# Fitting a minibinder to a bacteriocin biosynthesis protein

How can a small protein cover oily side chains while satisfying the charged groups right beside them? That is the problem at this site on a thiopeptide-type bacteriocin biosynthesis domain-containing protein from Bacillaceae, where largely helical surfaces mix aromatic and aliphatic residues with acidic and basic ones.

Target sequence: MEKWISLHIFHHNMRNYDELIVILNQVMTDLENENEVNKWFYIRYWEGGPHVRLRFLTVNEKKTIQTISEKIQAFWKDAEPIESLTKEQYYRDHKFDGQALPFEKLPWYGDRRIQPIPYVPEIERYGGKDVIQNSEAMFHSSSKLVCFILEKLGLDPAKRFIVGLTLTRLLMEQLLEFDDMEDNIQFTSFYKEYWESFVAGNETDELVLLFKANEKSIRKFYSMLKDNPFVTDQLLRMKNELHVVRDTVQDELYIHRIVASHIHMTNNRLGVSPFVEYYISDYLCTFFEEIHKNGVVTIEEASRV

Starting binder, 75 residues: SDERRFQYLRRLVSKMDNRQLLAFLRRYFGEDVEDDPDELRRIASEEGFRDFLRRRGVNLKEDWDKYPFRPLRPD

Structure prediction before any mutation:
Amino acid sequence: MEKWISLHIFHHNMRNYDELIVILNQVMTDLENENEVNKWFYIRYWEGGPHVRLRFLTVNEKKTIQTISEKIQAFWKDAEPIESLTKEQYYRDHKFDGQALPFEKLPWYGDRRIQPIPYVPEIERYGGKDVIQNSEAMFHSSSKLVCFILEKLGLDPAKRFIVGLTLTRLLMEQLLEFDDMEDNIQFTSFYKEYWESFVAGNETDELVLLFKANEKSIRKFYSMLKDNPFVTDQLLRMKNELHVVRDTVQDELYIHRIVASHIHMTNNRLGVSPFVEYYISDYLCTFFEEIHKNGVVTIEEASRV
Amino acid sequence: SDERRFQYLRRLVSKMDNRQLLAFLRRYFGEDVEDDPDELRRIASEEGFRDFLRRRGVNLKEDWDKYPFRPLRPD
């Protein structure tokens, strides 16, 4: 019987964090090809120290955990050690929205630790128990999509944010299937408002200026990703799974929320925070408004500009 | 803003047929919404939806954070 396993992989060195994720993609792809893993995905998370939560569906729990752990330990053995991050430094220097616990009650796990912790799926967030497996298949495609990008592109911070913007647009186009530009404007405005609490008191012009200065690169990345067969295949897989969710849920407002969660988690996998997503959605809202003023009505028309 | 939130919901509502709209209104605004075809067509209009919300005392600022109106944050 197949079972979902979750490994929490604590890794404090942010300089090679993407390399760890690429290594995880390599081992998970091998396990998939060997039919040891049916589906897998990951998220980045903050509670208890920086870590990756790697989740996979397998019938060979012990063997699969051992294979993954050996690959991670080999990576850590070859990686340059860093100074230890302390609990105090971590929580002092980071602001985690929605966190209400006093410092003494905040969890802390050390660097370079692998913790098997049960996976608890967010059933209500993704449309209920009858369709959680469809969202899990979308998490799988999202993880492969992001890992493909991490492997093929060296991401500095500016490029990471541009890719996050580009993926947000592509996911909207493929999953929401809006037939009117005004709907795109309304969705991005809604999405931007959702993230307002993450930027309050820390507003910046830097990301606004970054996106304005890089409009040529944004168009280039959009065209490159939109036309890439692997990217197109992963997006199509997500679209097909979402159709099942849509048919079951029968509530398009709920679908908008589910898609927003998939967009957010794709940006999470890419290492793009809610703070940055605010500015991504601000840019996209303005972009769609400008296109609309110039007579562009459909997403198909917008994809040609 | 309250007007932006209203316009977002209004556009969804305007695309619904009577069956879809009735289910939507009952889910989010009360099980007591009646299956009245003429009233449902009126509510599908901008003015009708605004009036519907007003008569039910809906406050989009305070109600916006209910689970149907926004994504839940991952924890």
């Amino acid at each position: 019987m197949e079972k979902w396993i979750s490994l929490h992989i604590f890794h404090h060195n942010m300089r090679n964090y993407d390399e760890l994720i690429v290594i995880l993609n390599q081992v998970m792809t091998d396990l998939e090809n060997e039919n040891e893993v049916n589906k897998w995905f990951y998220i980045r998370y903050w509670e208890g120290g920086p870590h990756v939560r790697l989740r996979f569906l397998t019938v060979n729990e012990k063997k699969t955990i051992q294979t993954i752990s050996e690959k991670i330990q080999a990576f850590w053995k070859d990686a340059e050690p860093i100074e230890s991050l302390t609990k105090e430094q971590y929580y002092r220097d980071h602001k985690f929205d929605g966190q209400a616990l006093p410092f003494e009650k905040l969890p802390w796990y050390g660097d370079r630790r692998i913790q098997p912790i049960p996976y608890v799926p967010e059933i209500e967030r993704y449309g209920g128990k009858d369709v959680i497996q469809n969202s899990e298949a979308m998490f799988h495609s999202s993880s492969k999509l992001v890992c493909f990008i991490l492997e093929k592109l060296g991401l500095d911070p500016a490029k990471r944010f541009i890719v996050g913007l580009t993926l947000t647009r592509l996911l909207m186009e493929q999953l929401l299937e809006f037939d009117d530009m005004e709907d795109n404007i309304q969705f991005t405005s809604f999405y931007k408002e959702y993230w307002e609490s993450f930027v309050a008191g820390n507003e910046t012009d830097e990301l606004v200026l970054l996106f304005k200065a890089n409009e040529k690169s944004i168009r280039k990345f959009y065209s490159m990703l939109k036309d890439n067969p692997f990217v197109t295949d992963q997006l199509l897989r997500m679209k097909n799974e979402l159709h099942v969710v849509r048919d079951t849920v029968q509530d398009e407002l709920y679908i908008h929320r589910i898609v927003a969660s998939h967009i957010h988690m794709t940006n999470n996998r890419l290492g793009v925070s809610p703070f940055v997503e605010y500015y991504i959605s601000d840019y996209l809202c303005t972009f769609f408004e400008e296109i609309h003023k110039n007579g562009v009505v459909t997403i198909e028309e917008a994809s040609r500009v | 803003s309250d007007e932006r939130r209203f316009q977002y919901l209004r556009r969804l509502v305007s695309k619904m047929d009577n069956r879809q709209l009735l289910a939507f209104l009952r889910r989010y605004f009360g099980e007591d919404v009646e299956d009245d075809p003429d009233e449902l067509r009126r509510i599908a209009s901008e003015e009708g939806f605004r009036d519907f919300l007003r008569r039910r005392g809906v406050n989009l600022k305070e109600d916006w954070d209910k689970y149907p109106f926004r994504p839940l944050r991952p924890d």

All structures and binding effects here come from computation, not from measurement. Each mutant is built from and compared with the reference, the best design up to that point.

## The binder's helices and the patch around target Leu253

What do L12T and R27Y do to the starting binder? Computed binding goes down sharply. In the reference, binder Leu12 rests against target Glu252, Leu253 and His256, and binder Arg27 pairs with target Asp251. The mutant cannot be placed reliably, so a smaller hydrophobic surface and a missing charge are only possible explanations.

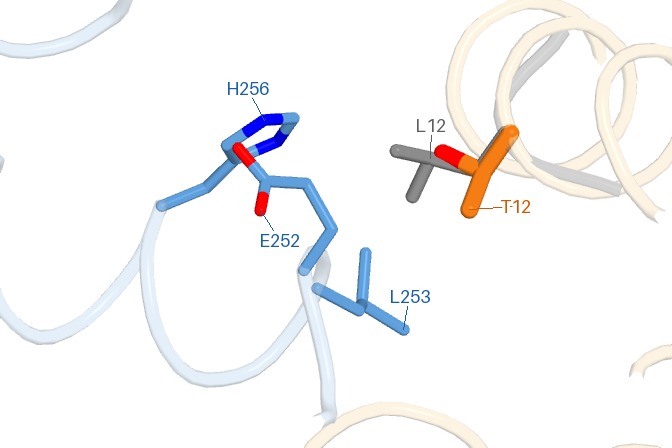
L12T beside target Glu252, Leu253 and His256, with the old side chain gray, the new one orange and target residues blue. Dashes in these pictures mark polar contacts in a single prediction; some don't hold up in repeat predictions, and the text doesn't count them.

How does a mutant with R5M, R27Q and L72M fare? Computed binding goes down. The binder gives up the salt bridges from Arg5 to target Glu193 and from Arg27 to target Asp251, which neutral side chains cannot replace. Its Met72 lacks the backbone hydrogen bond that Leu72 makes to target Arg125. The binder also shifts, making the cause harder to locate.

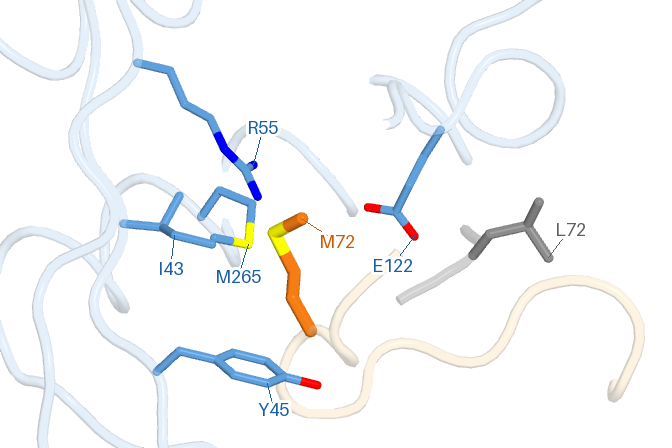
L72M near target Tyr45, Glu122 and Met265, with the old binder laid onto the new pose.

What happens with Y8F, L12Y and F69Y? Here computed binding goes down. Lacking a hydroxyl, binder Phe8 loses the hydrogen bond to target His256, although binder Tyr12 now supplies one. Binder positions 9 and 69 both lose their packing against target Leu253, which may outweigh that compensation.

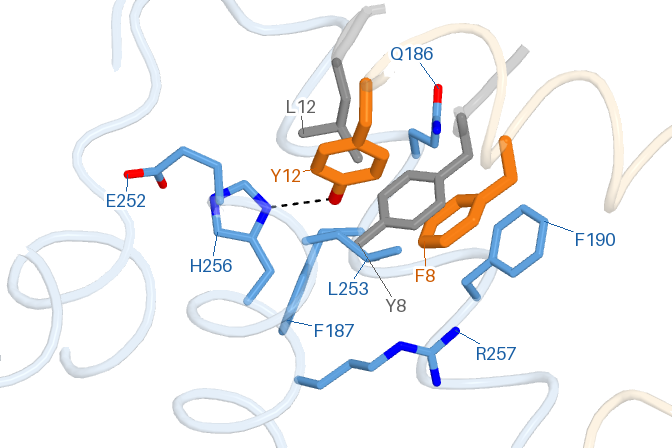
Y8F and L12Y among target Gln186, Phe190, Glu252, Leu253 and His256.

## Helix 1 and the start of the binder's tail

What follows from R4E, L9A and P68R? Computed binding goes down a long way. Binder Arg4 bonds to target Ser189 and Glu193, whereas Glu4 loses both links and brings a like charge near Glu193. Binder Ala9 falls short of target Leu253. Binder Arg68 gains packing on target Tyr194, apparently too little to compensate.

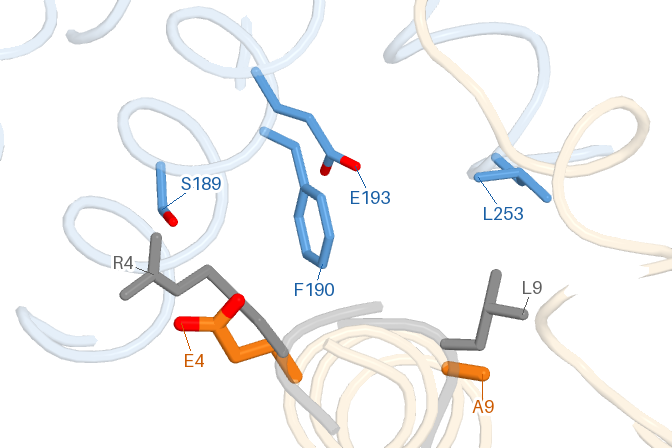
R4E and L9A with target Ser189, Phe190, Glu193 and Leu253.

And L12E with Y67E and F69W? Computed binding goes far down, and the model finds no dependable arrangement. In the reference, binder Leu12 and Phe69 cover target Leu253, while the backbone of binder Tyr67 bonds to target Arg257. An acid at position 12 could be repelled by target Glu252, but the three effects cannot be separated.

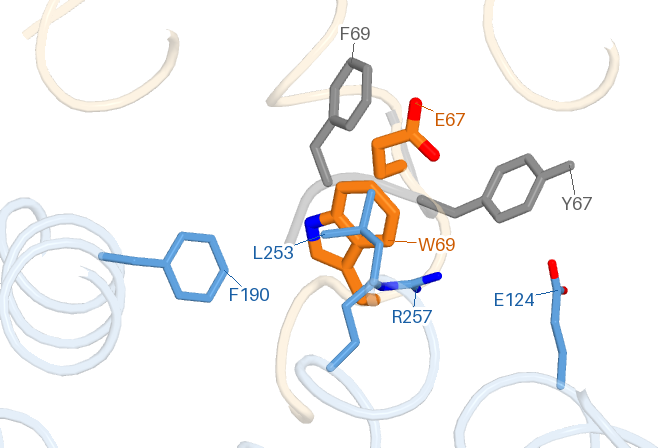
F69W and Y67E near target Phe190, Leu253 and Arg257, with the mutant laid onto the reference pose.

What comes of pairing P68W with F69Y? Computed binding goes up. Binder Pro68 only grazes target Arg257, but Trp68 spreads across target Phe187, Phe190, Tyr194, Leu253, His256 and Arg257, and hydrogen-bonds to Tyr194. Binder Tyr69 trades target Leu253 for packing on Arg257 and a backbone bond to Tyr194.

The broad indole ring plausibly buries hydrophobic surface that proline leaves open, although binder Tyr8 loses some packing and neither substitution is tested alone. Both are carried forward in the new reference.

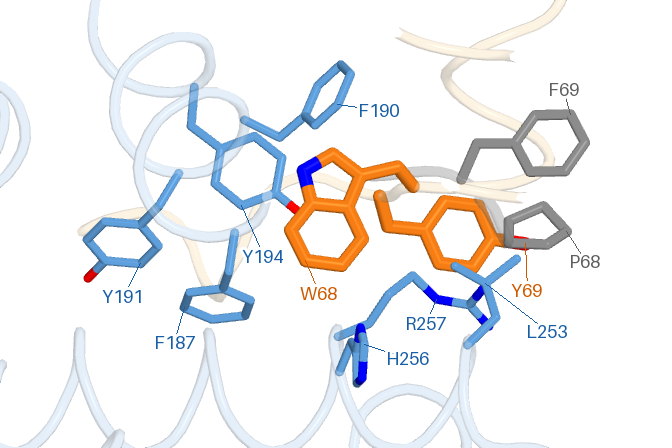
P68W and F69Y among target Phe187, Phe190, Tyr194 and Arg257, with the old binder laid onto the new pose.

## The helical face and its charged border

How does this reference respond to R4M, L9A and Y67W? Computed binding goes down steeply. Binder Met4 cannot make arginine's polar links to target Ser189 and Glu193, and Ala9 again loses target Leu253. Binder Trp67 reaches Leu253 and keeps the backbone bond to target Arg257, so the losses in helix 1 seem the likelier cause.

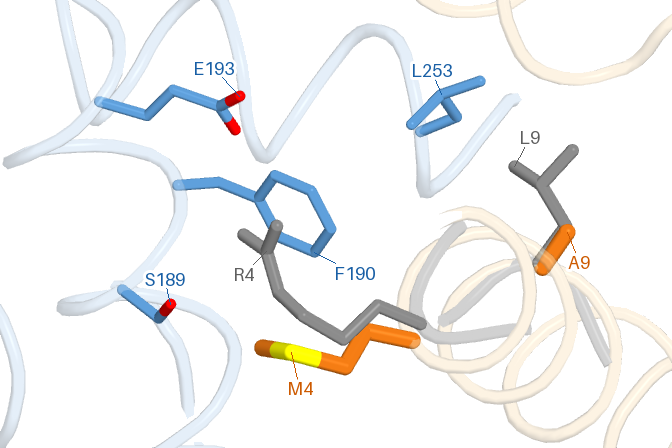
R4M and L9A with target Ser189, Phe190, Glu193 and Leu253.

What is the effect of R11K and L12Y? Computed binding goes down by a wide margin. Binder Arg11 bridges target Asp180 and Asp183, while Lys11, with its more compact charged group, holds only Asp183. Binder Tyr12 misses the target Leu253 contact that leucine makes. The binder also loses Lys15's salt bridge to target Asp183 and Tyr67's bond to target Arg257, suggesting that the disturbance spreads.

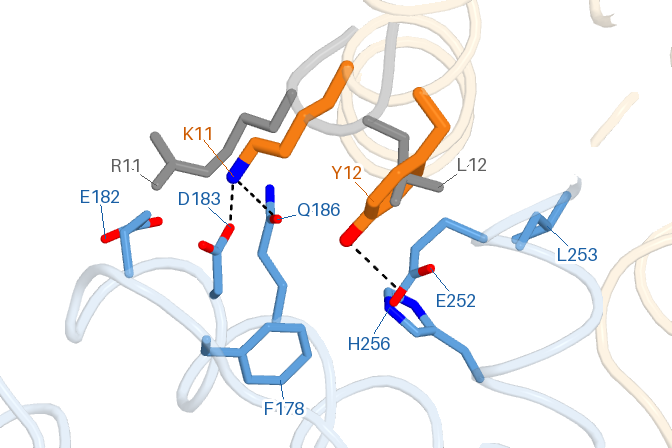
L12Y and R11K near target Glu182, Asp183, Glu252, Leu253 and His256.

Where do Y8E, L9E and R27M lead? Computed binding goes down heavily, with no trustworthy complex to inspect. Acids replace binder Tyr8 and Leu9, which cover target Phe190 and Leu253 respectively, and methionine removes the positive partner of target Asp251. Burying charge against oily surface is generally costly and may contribute here.

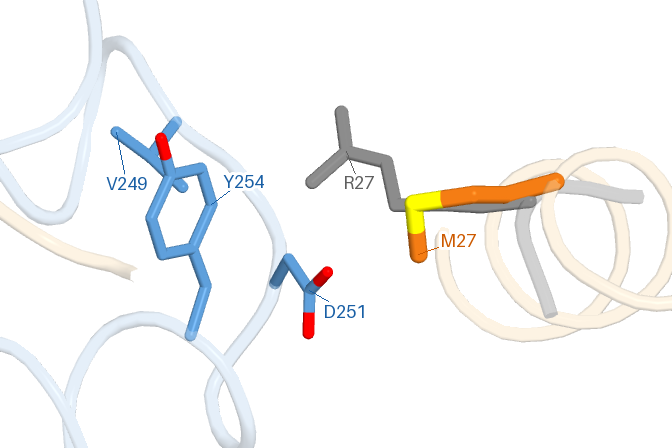
R27M near target Val249, Asp251 and Tyr254, with the mutant laid onto the reference pose.

What about Q7K, Y8F and Y28A? Computed binding goes down greatly, and the binder's position becomes uncertain. In the reference, binder Gln7 only brushes target Gln186, but Tyr8 hydrogen-bonds to target His256. Binder Tyr28 bonds to target Asp251 and Arg257 while covering Leu253. Removing both hydroxyls and a ring probably sacrifices packing and polar contacts together.

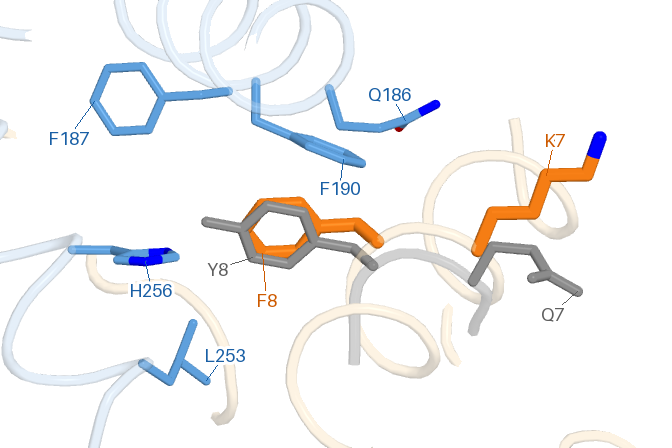
Y8F and Q7K near target Gln186, Phe187, Phe190, Leu253 and His256.

How do L12I, K15R and Q20R play out? Together they make computed binding go up. Binder Ile12 keeps leucine's contacts with target Glu252, Leu253 and His256. Where binder Lys15 pairs only with target Asp183, Arg15 also reaches Glu252, and binder Tyr8 regains packing on target His256. Binder position 20 remains on the fringe of target Gln250.

Arginine's ability to span two acids is an appealing explanation, though it is not isolated. This mutant becomes the reference, with all three substitutions.

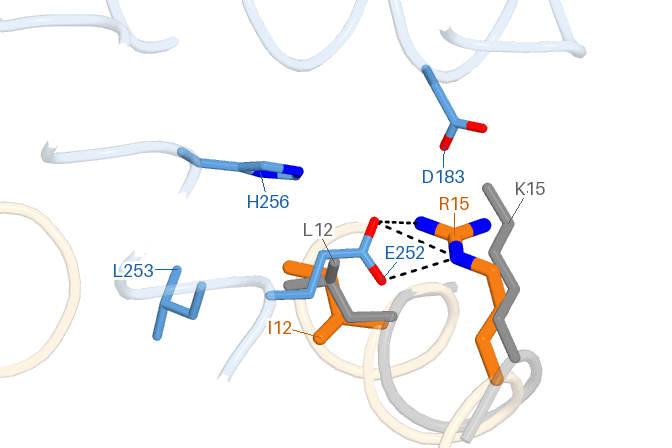
L12I and K15R with target Asp183, Glu252, Leu253 and His256.

## The tail and the binder's N-terminal region

What do Y67H, W68F and P74R bring? Computed binding stays about level, and the reference is kept. Binder His67 preserves the bond to target Arg257, which uses the backbone. Binder Phe68 lies on target Leu253, whereas Trp68 in this reference lies on Phe187 and Phe190. Binder position 74 remains peripheral. Other contacts disappear, including that of binder Pro71 with target Tyr194, so the contacts do not fully explain the tie.

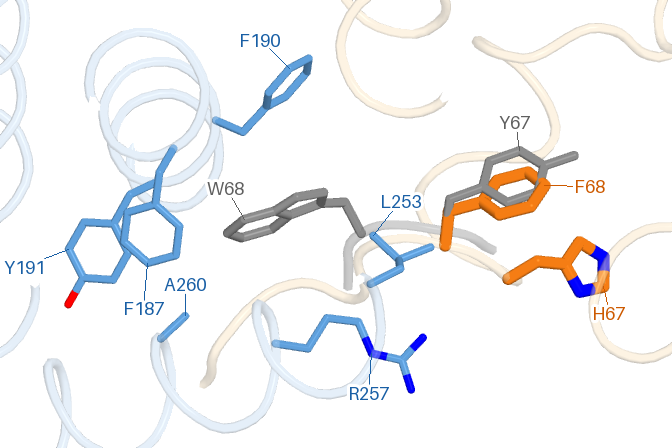
W68F and Y67H among target Phe187, Phe190, Leu253 and Arg257.

What results from R4P, R5L and R19P? Computed binding goes down markedly. Binder Pro4 and Leu5 still touch the target, but both salt bridges to its Glu193 vanish, as does the bond to its Ser189. Binder Pro19 loses arginine's hydrogen bond to target Gln250. The prolines may also disturb the binder's helices.

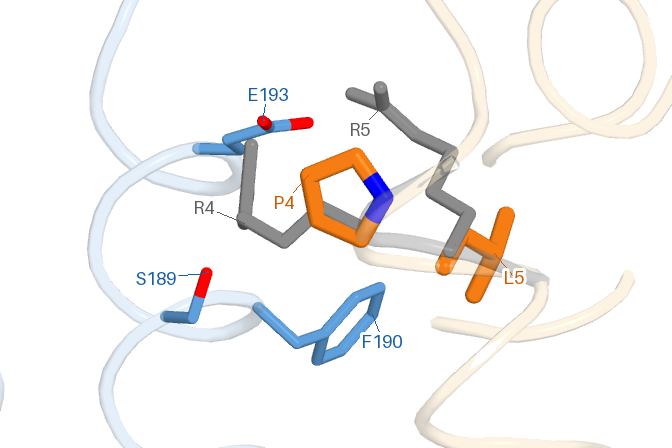
R4P and R5L beside target Ser189, Phe190 and Glu193, with the old binder laid onto the new pose.

How does the interface take Y8D and F24Y? Computed binding goes down severely, and no binding mode is predicted with confidence. Binder Tyr8 contacts target Gln186, Phe190, Leu253 and His256, a span that a short, charged aspartate is unlikely to cover. Binder Phe24 rests on target Leu253, where an added hydroxyl might also be unwelcome.

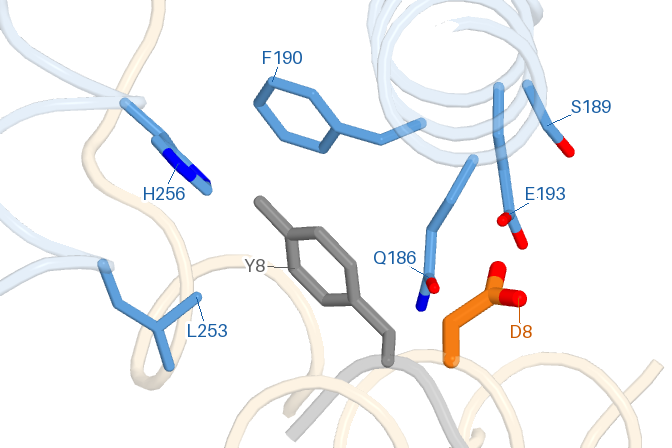
Y8D near target Gln186, Phe190, Leu253 and His256.

## The whole interface

The best design carries L12I, K15R, Q20R, P68W and F69Y. Its computed binding is far above that of the starting binder, and its interface is predicted with confidence.

Final binder: SDERRFQYLRRIVSRMDNRRLLAFLRRYFGEDVEDDPDELRRIASEEGFRDFLRRRGVNLKEDWDKYWYRPLRPD

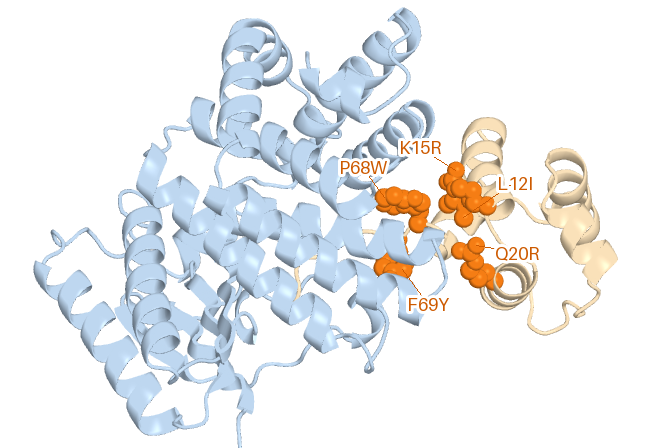
The final complex, with the target pale blue, the binder pale orange and side chains that differ from the start as orange spheres.

What does this target want? Because substitutions come in groups, the advice for any one position is an inference. The predictions favor hydrophobic cover for target Phe190 and Leu253: aliphatic side chains at binder positions 9 and 12, and rings at 24, 64 and 68, where tryptophan and phenylalanine both appear workable. They favor tyrosines at binder positions 8 and 28, which combine packing with hydrogen bonds.

Around this patch they favor positive charge, with binder arginines 4 and 5 facing target Glu193, 11 and 15 facing Asp180, Asp183 and Glu252, and 27 facing Asp251. In the binder's tail, Tyr69 lies against target Arg257, and Arg70 and Pro71 cover target Tyr194 and Trp195. Binder position 67 bonds through its backbone and seems to allow some latitude.

The predictions argue against acids at binder positions 8, 9 and 12, trimming Leu9 or Tyr28 to alanine, a bulky tyrosine at 12, and removing the arginines that meet the target's acidic rim.